# Antibody variants against a glycerol dehydratase reactivase small subunit

The antibody covered a surface of loops and short strands, bordered by helix, on a glycerol dehydratase reactivase beta/small subunit family protein from Enterobacterales. Binding was never measured; all structures and outcomes here were computed predictions.

Target: MQNLGIPKPPAVHLFYDEKIVSNDIIFQICMGLEEQGVPCQTSLQNTGESALQLGQRAARSSALRVGLGVSALGEAVLTHAQLPIDQALRSCAPESSLRKLRNIGANAGQLVKVIPFSEAT

Starting Fv: VH: QVQLVQSGAEVKKPGSSVKVSCKASGGSFSFDVIHWVRQAPGQGLEYLGYIIPLIGFKNYNEKFKGRVTITADKSTSTAYMELSSLRSEDTAVYYCARDLLSSSSYLMAYWGQGTMVTVSS VL: DVVMTQSPLSLPVTLGQPASISCRSSQSLVDYRGNSNLYWFQQRPGQSPRRLIYKASNRASGVPDRFSGSGSGTDFTLKISRVEAEDVGVYYCMQDDDFKPTFGQGTKLEIK

Numbering is sequential along each chain. Antibody residues are marked heavy or light; all others belong to the target.

## Round 1: light p.Asp98Glu

Light Asp98, in CDR-L3, lay against Arg90 and hydrogen-bonded to Ser91, including its backbone. Glutamate ranked far worse than the start, which remained the working design. The complex could not be modelled reliably, hinting that the site was sensitive to side-chain length.

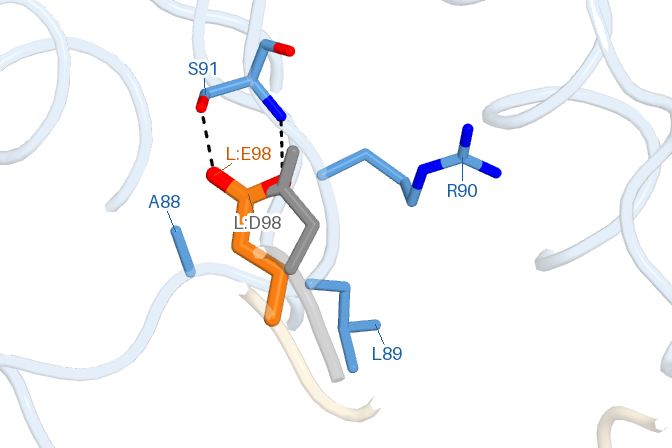
Light p.Asp98Glu, with the old side chain gray, the new one orange, and target Ala88, Leu89, Arg90 and Ser91 blue. Only one of the repeated predictions is pictured each time, with dashes for its possible hydrogen bonds; the text goes by what most predictions agree on, which may be fewer bonds.

## Round 2: heavy p.Tyr106Arg

Heavy Tyr106, in CDR-H3, had no consistent contact with the target. The predicted effect of arginine was positive, and this became the working design. Arginine found no stable partner either, so contacts did not explain the gain.

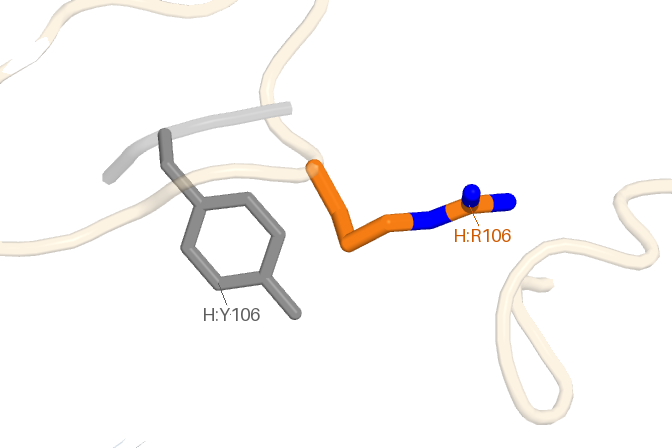
Heavy p.Tyr106Arg, with the old binder overlaid on the new pose and no target residue near enough to draw.

## Round 3: heavy p.Ile55Tyr + heavy p.Gly56Ser

In CDR-H2, heavy Ile55 rested on His80 and Gln82, while heavy Gly56 grazed Val114. The pair brought a large predicted loss and was dropped. No dependable pose emerged. Tyrosine may have been too bulky, or the loop may have needed glycine's backbone freedom.

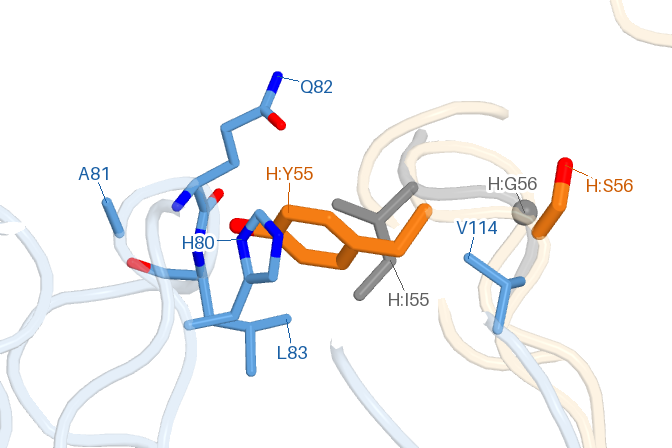
Heavy p.Ile55Tyr + heavy p.Gly56Ser, overlaid on the earlier pose, with target His80, Gln82, Leu83 and Val114.

## Round 4: heavy p.Leu107Gly

Heavy Leu107, in CDR-H3, made no lasting target contact. Glycine ranked better and was carried forward. It made none either, but heavy Leu101 now met Leu83 and light Arg33 met Asp86. Removing the side chain perhaps let nearby loops settle closer to the target.

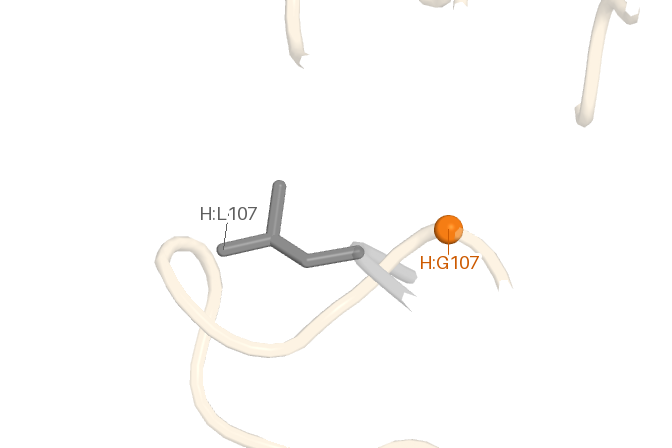
Heavy p.Leu107Gly, with no target residue within drawing range.

## Round 5: heavy p.Ser103His + heavy p.Arg106Leu

In CDR-H3, heavy Ser103 only brushed Asp86, as heavy Arg106 did Gln87. Predicted binding was stronger, and both mutations entered the working design. Histidine had no steady partner and leucine merely skimmed Gln87. Light Arg33 traded its Asp86 packing for a hydrogen bond to Gln87, heavy Leu101 left Leu83, and heavy Lys65 lost its bond to the Phe117 backbone. This mixed exchange gave no clear explanation, and neither mutation could be credited alone.

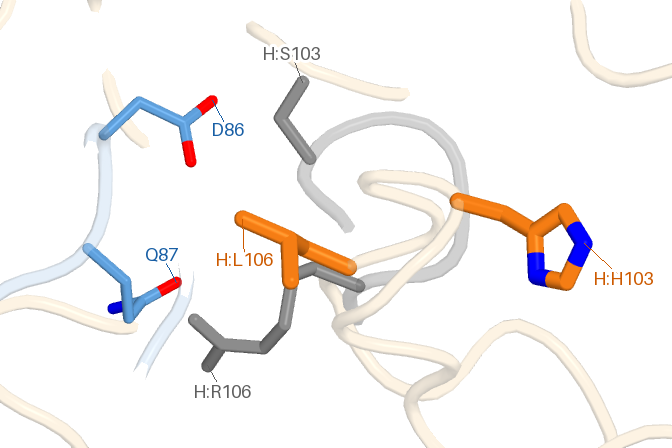
Heavy p.Ser103His + heavy p.Arg106Leu, with target Asp86 and Gln87.

## Round 6: light p.Phe99Leu

Light Phe99, in CDR-L3, pressed against Gln87 and Leu89. Leucine made predicted binding much weaker and was not kept. It scarcely reached either residue; heavy Leu101 also left Gln87, and light Tyr32 lost its hydrogen bonds. The broad ring probably supported neighbouring contacts with this target loop.

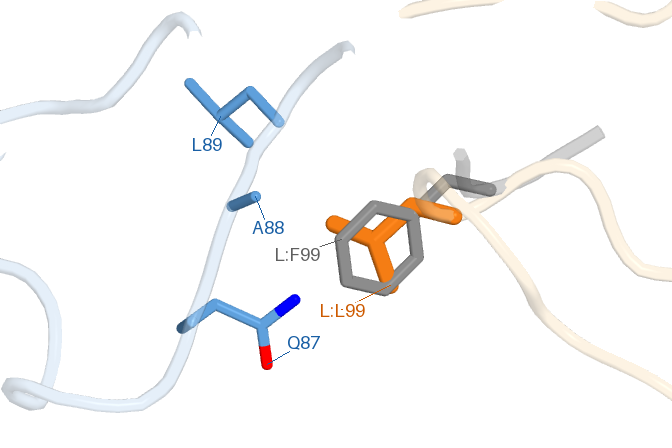
Light p.Phe99Leu beside target Gln87, Ala88 and Leu89.

## Round 7: heavy p.Phe57Leu + light p.Asp98Glu

Heavy Phe57, in CDR-H2, sat on hydrophobic Leu111 and Phe117, while light Asp98 engaged Arg90 and Ser91. The combination ranked far worse and was set aside. Both replacements kept those partners and added Leu89, but Gln87 lost contacts with heavy Leu101, light Tyr32 and light Arg33. That disruption may have mattered, though neither mutation's share was isolated.

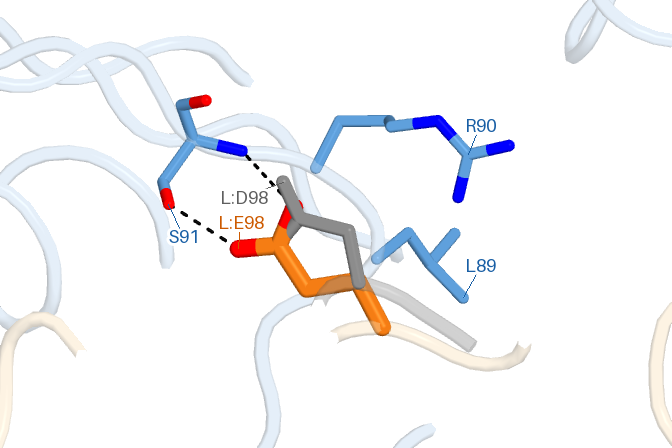
Light p.Asp98Glu with target Leu89, Arg90 and Ser91.

## Round 8: heavy p.Ser104His

Heavy Ser104, in CDR-H3, hydrogen-bonded to Asp86. Histidine ranked about the same, so serine stayed. The bond persisted, suggesting that either polar side chain could serve this carboxylate.

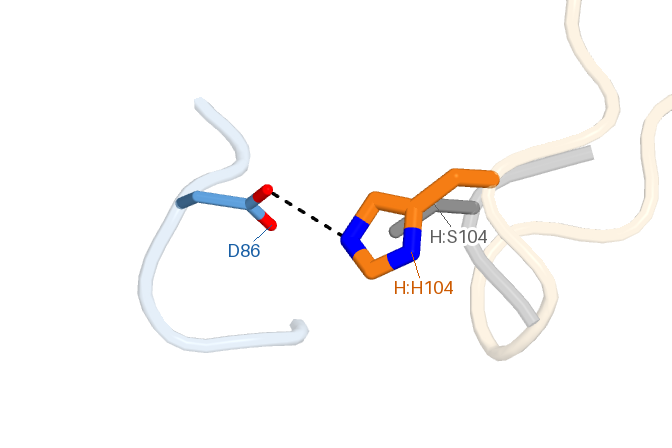
Heavy p.Ser104His beside target Asp86.

## Round 9: light p.Asp98His

Light Asp98 hydrogen-bonded to Ser91 beside positively charged Arg90. The predicted effect of histidine was strongly negative, and it was discarded. It touched Leu89 and Arg90 and still bonded to Ser91, though no longer to its backbone. The pose moved, and light Tyr32 lost its bonds to Gln87 and Ala88. The larger, mostly neutral ring apparently could not reproduce aspartate's fit.

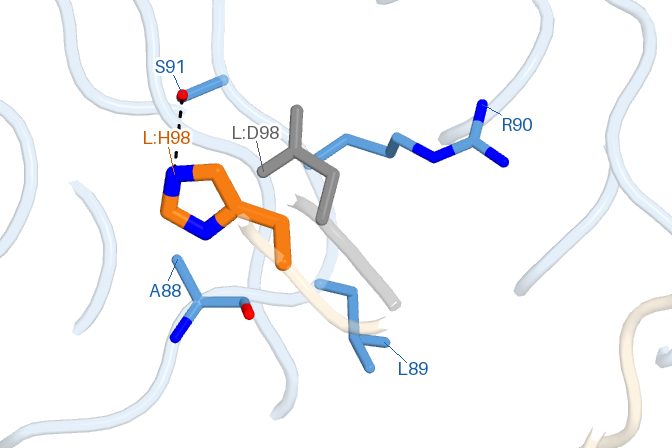
Light p.Asp98His with target Ala88, Leu89, Arg90 and Ser91.

## Round 10: light p.Asp98Glu

Glutamate alone again replaced light Asp98, the partner of Arg90 and Ser91, now in the updated working design. A large predicted loss followed, and aspartate stayed. Glutamate kept the Ser91 bonds, adding Leu89 packing and a backbone hydrogen bond with Arg90. However, light Tyr32 and light Arg33 switched from Gln87 to Asp86, and heavy Leu101 left Gln87. The extra methylene plausibly displaced the surrounding interface despite richer local contacts.

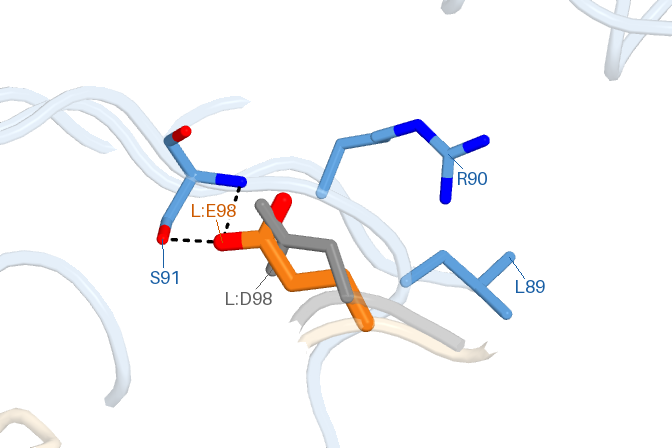
Light p.Asp98Glu alongside target Leu89, Arg90 and Ser91.

## Round 11: light p.Tyr32Phe

Light Tyr32, in CDR-L1, nestled against Leu52, Val77 and Ala88 and hydrogen-bonded to Gln87 and the Ala88 backbone. Phenylalanine ranked worse and was dropped. It retained only Leu52, while light Arg33 exchanged its Gln87 bond for a salt bridge with Asp86. The hydroxyl likely anchored the ring.

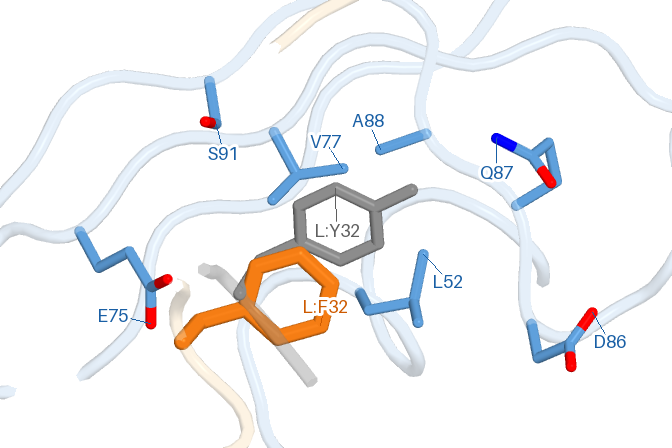
Light p.Tyr32Phe among target residues including Leu52, Val77, Gln87 and Ala88.

## Round 12: heavy p.Leu54Arg + heavy p.Leu101Ile

Heavy Leu54, in CDR-H2, touched Gln82; heavy Leu101, in CDR-H3, touched Pro84 and Gln87. Predicted binding was weaker, leaving the working design unchanged. Arginine kept Gln82, isoleucine kept only Pro84, and light Tyr32 moved from Gln87 and Ala88 toward Ser50 and Gln53. Isoleucine's different branching may have unsettled the Gln87 region, but arginine could also have contributed.

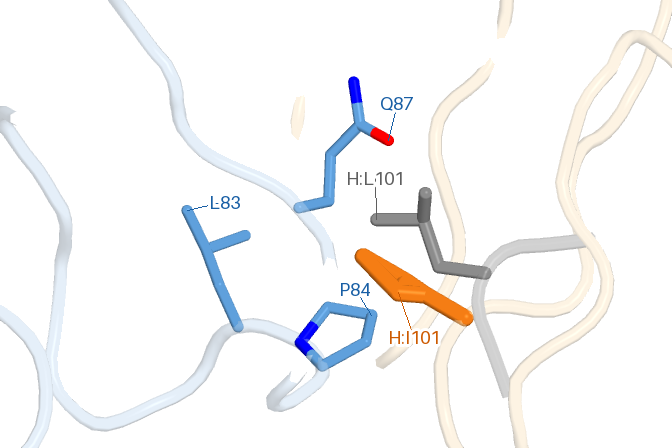
Heavy p.Leu101Ile with target Leu83, Pro84 and Gln87.

## Round 13: heavy p.Asn59Gln

Heavy Asn59, in CDR-H2, lay against Phe117 and hydrogen-bonded to its backbone. The predicted effect was roughly neutral, and asparagine remained. Glutamine preserved these contacts and, along with heavy Phe57, reached Pro116. Either amide seemed sufficient.

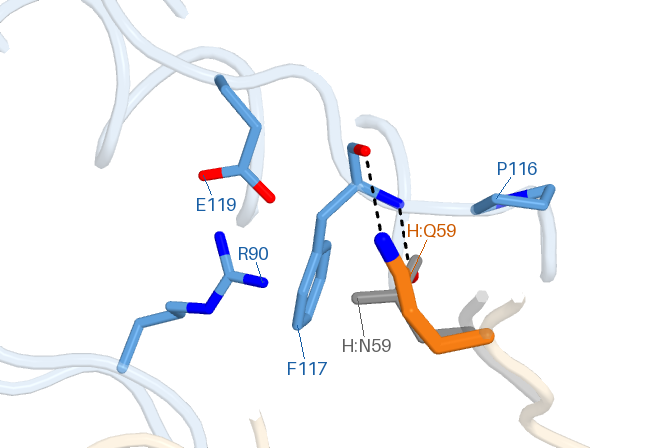
Heavy p.Asn59Gln with target Arg90, Pro116, Phe117 and Glu119.

## Round 14: light p.Tyr32Met

Light Tyr32 combined packing at Leu52 and Val77 with hydrogen bonds to Gln87 and Ala88. Methionine ranked far worse and was not adopted. It touched only Glu75 and Val77, and light Arg33 lost its bonds to Asp86 and Gln87. Compared with phenylalanine, this suggested that the ring mattered as well as the hydroxyl.

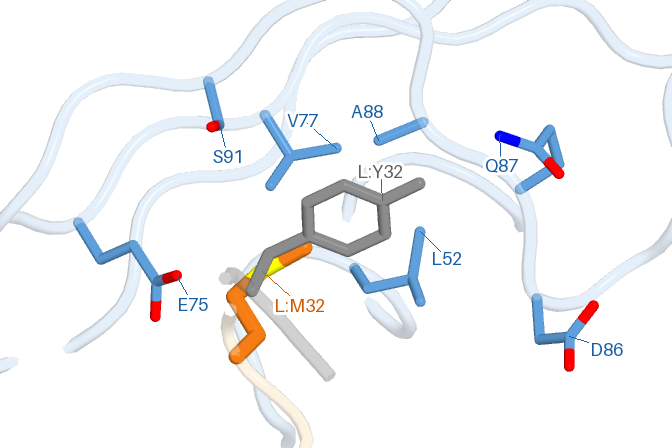
Light p.Tyr32Met among target residues including Leu52, Glu75, Val77 and Gln87.

## Round 15: heavy p.Ile52Met

Heavy Ile52, in CDR-H2, made only glancing contact with Leu83 and Leu89. Methionine produced a predicted loss and was left out. It packed against Leu89 and heavy Lys65 regained its Phe117 backbone bond, but heavy Leu101 left Gln87. The longer side chain possibly nudged the interface out of alignment.

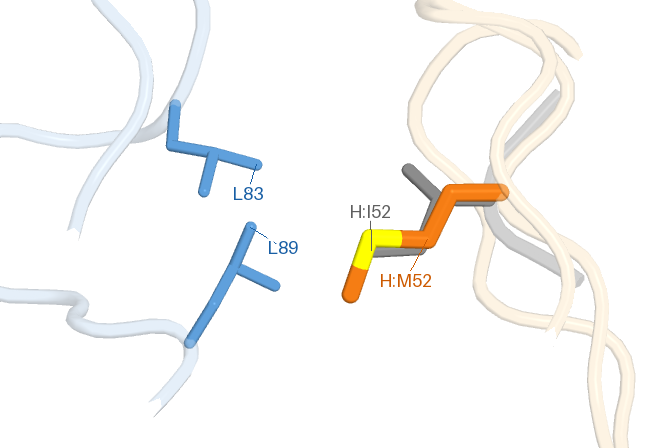
Heavy p.Ile52Met beside target Leu83 and Leu89.

## Round 16: heavy p.Phe57Tyr

Heavy Phe57 covered Leu111 and Phe117. With tyrosine, predicted binding was much weaker, so phenylalanine stayed. No trustworthy pose was available to inspect, but a hydroxyl could have been costly to bury in this nonpolar patch.

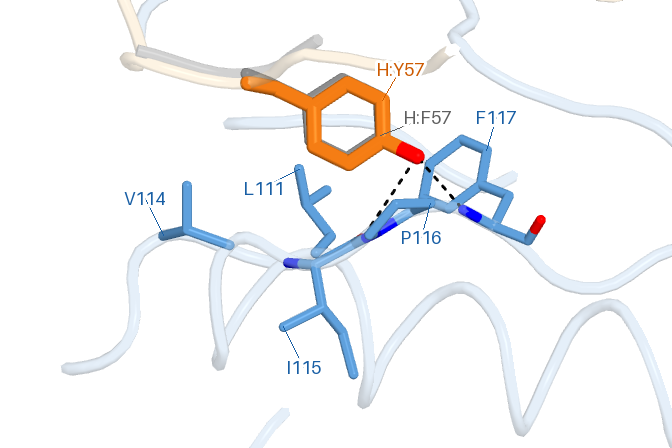
Heavy p.Phe57Tyr with target Leu111, Val114, Ile115, Pro116 and Phe117.

## Round 17: heavy p.Leu54Tyr + light p.Arg33Lys

Heavy Leu54 rested on Gln82, and light Arg33, in CDR-L1, hydrogen-bonded to Gln87 and the Asp86 backbone. The pair ranked far worse and was dropped. Tyrosine kept Gln82, but lysine had no stable partner. Heavy Ile55 left Gln82, and light Tyr32 and light Phe99 lost Gln87 contacts. Lysine may have lacked arginine's reach and bonding geometry, although tyrosine's role was unresolved.

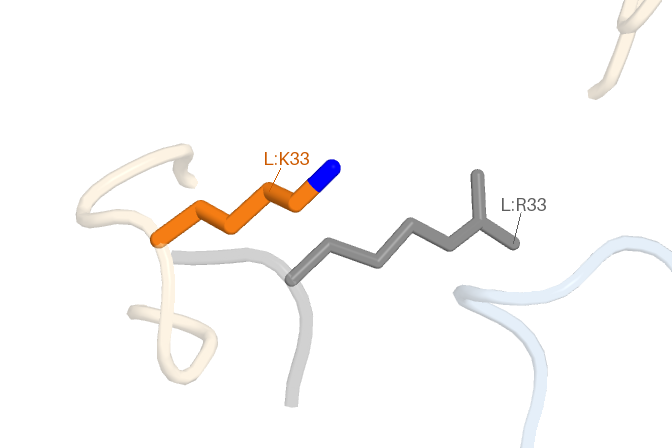
Light p.Arg33Lys, with the old binder overlaid on the new pose and no target residue near enough to draw.

## The final design

The working design from round 5 was the best overall. It carried heavy p.Ser103His + heavy p.Tyr106Leu + heavy p.Leu107Gly, ranked far better than the start, and had a confidently predicted interface.

Final Fv: VH: QVQLVQSGAEVKKPGSSVKVSCKASGGSFSFDVIHWVRQAPGQGLEYLGYIIPLIGFKNYNEKFKGRVTITADKSTSTAYMELSSLRSEDTAVYYCARDLLSHSSLGMAYWGQGTMVTVSS VL: DVVMTQSPLSLPVTLGQPASISCRSSQSLVDYRGNSNLYWFQQRPGQSPRRLIYKASNRASGVPDRFSGSGSGTDFTLKISRVEAEDVGVYYCMQDDDFKPTFGQGTKLEIK

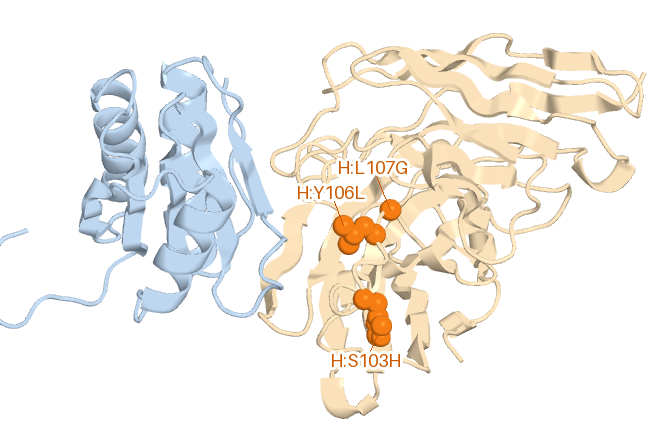
The final complex, with the target pale blue, the binder pale orange, and side chains differing from the start as orange spheres.

## What this target wanted

The predictions favored preserving the network around target Gln87: tyrosine at light 32, phenylalanine at light 99 and, judging only from paired mutations, arginine at light 33 and leucine at heavy 101. They also favored a short aspartate at light 98 against Ser91, phenylalanine at heavy 57 against Leu111 and Phe117, and isoleucine at heavy 52. Heavy 59 and heavy 104 each tolerated another hydrogen-bonding side chain.

The changes to avoid were enlarging light 98, removing the hydroxyl or ring at light 32, shrinking light 99, adding a hydroxyl at heavy 57, and enlarging heavy 55 and 56 together. Predicted gains came from CDR-H3 positions with little direct target contact, with the main contact residues left intact.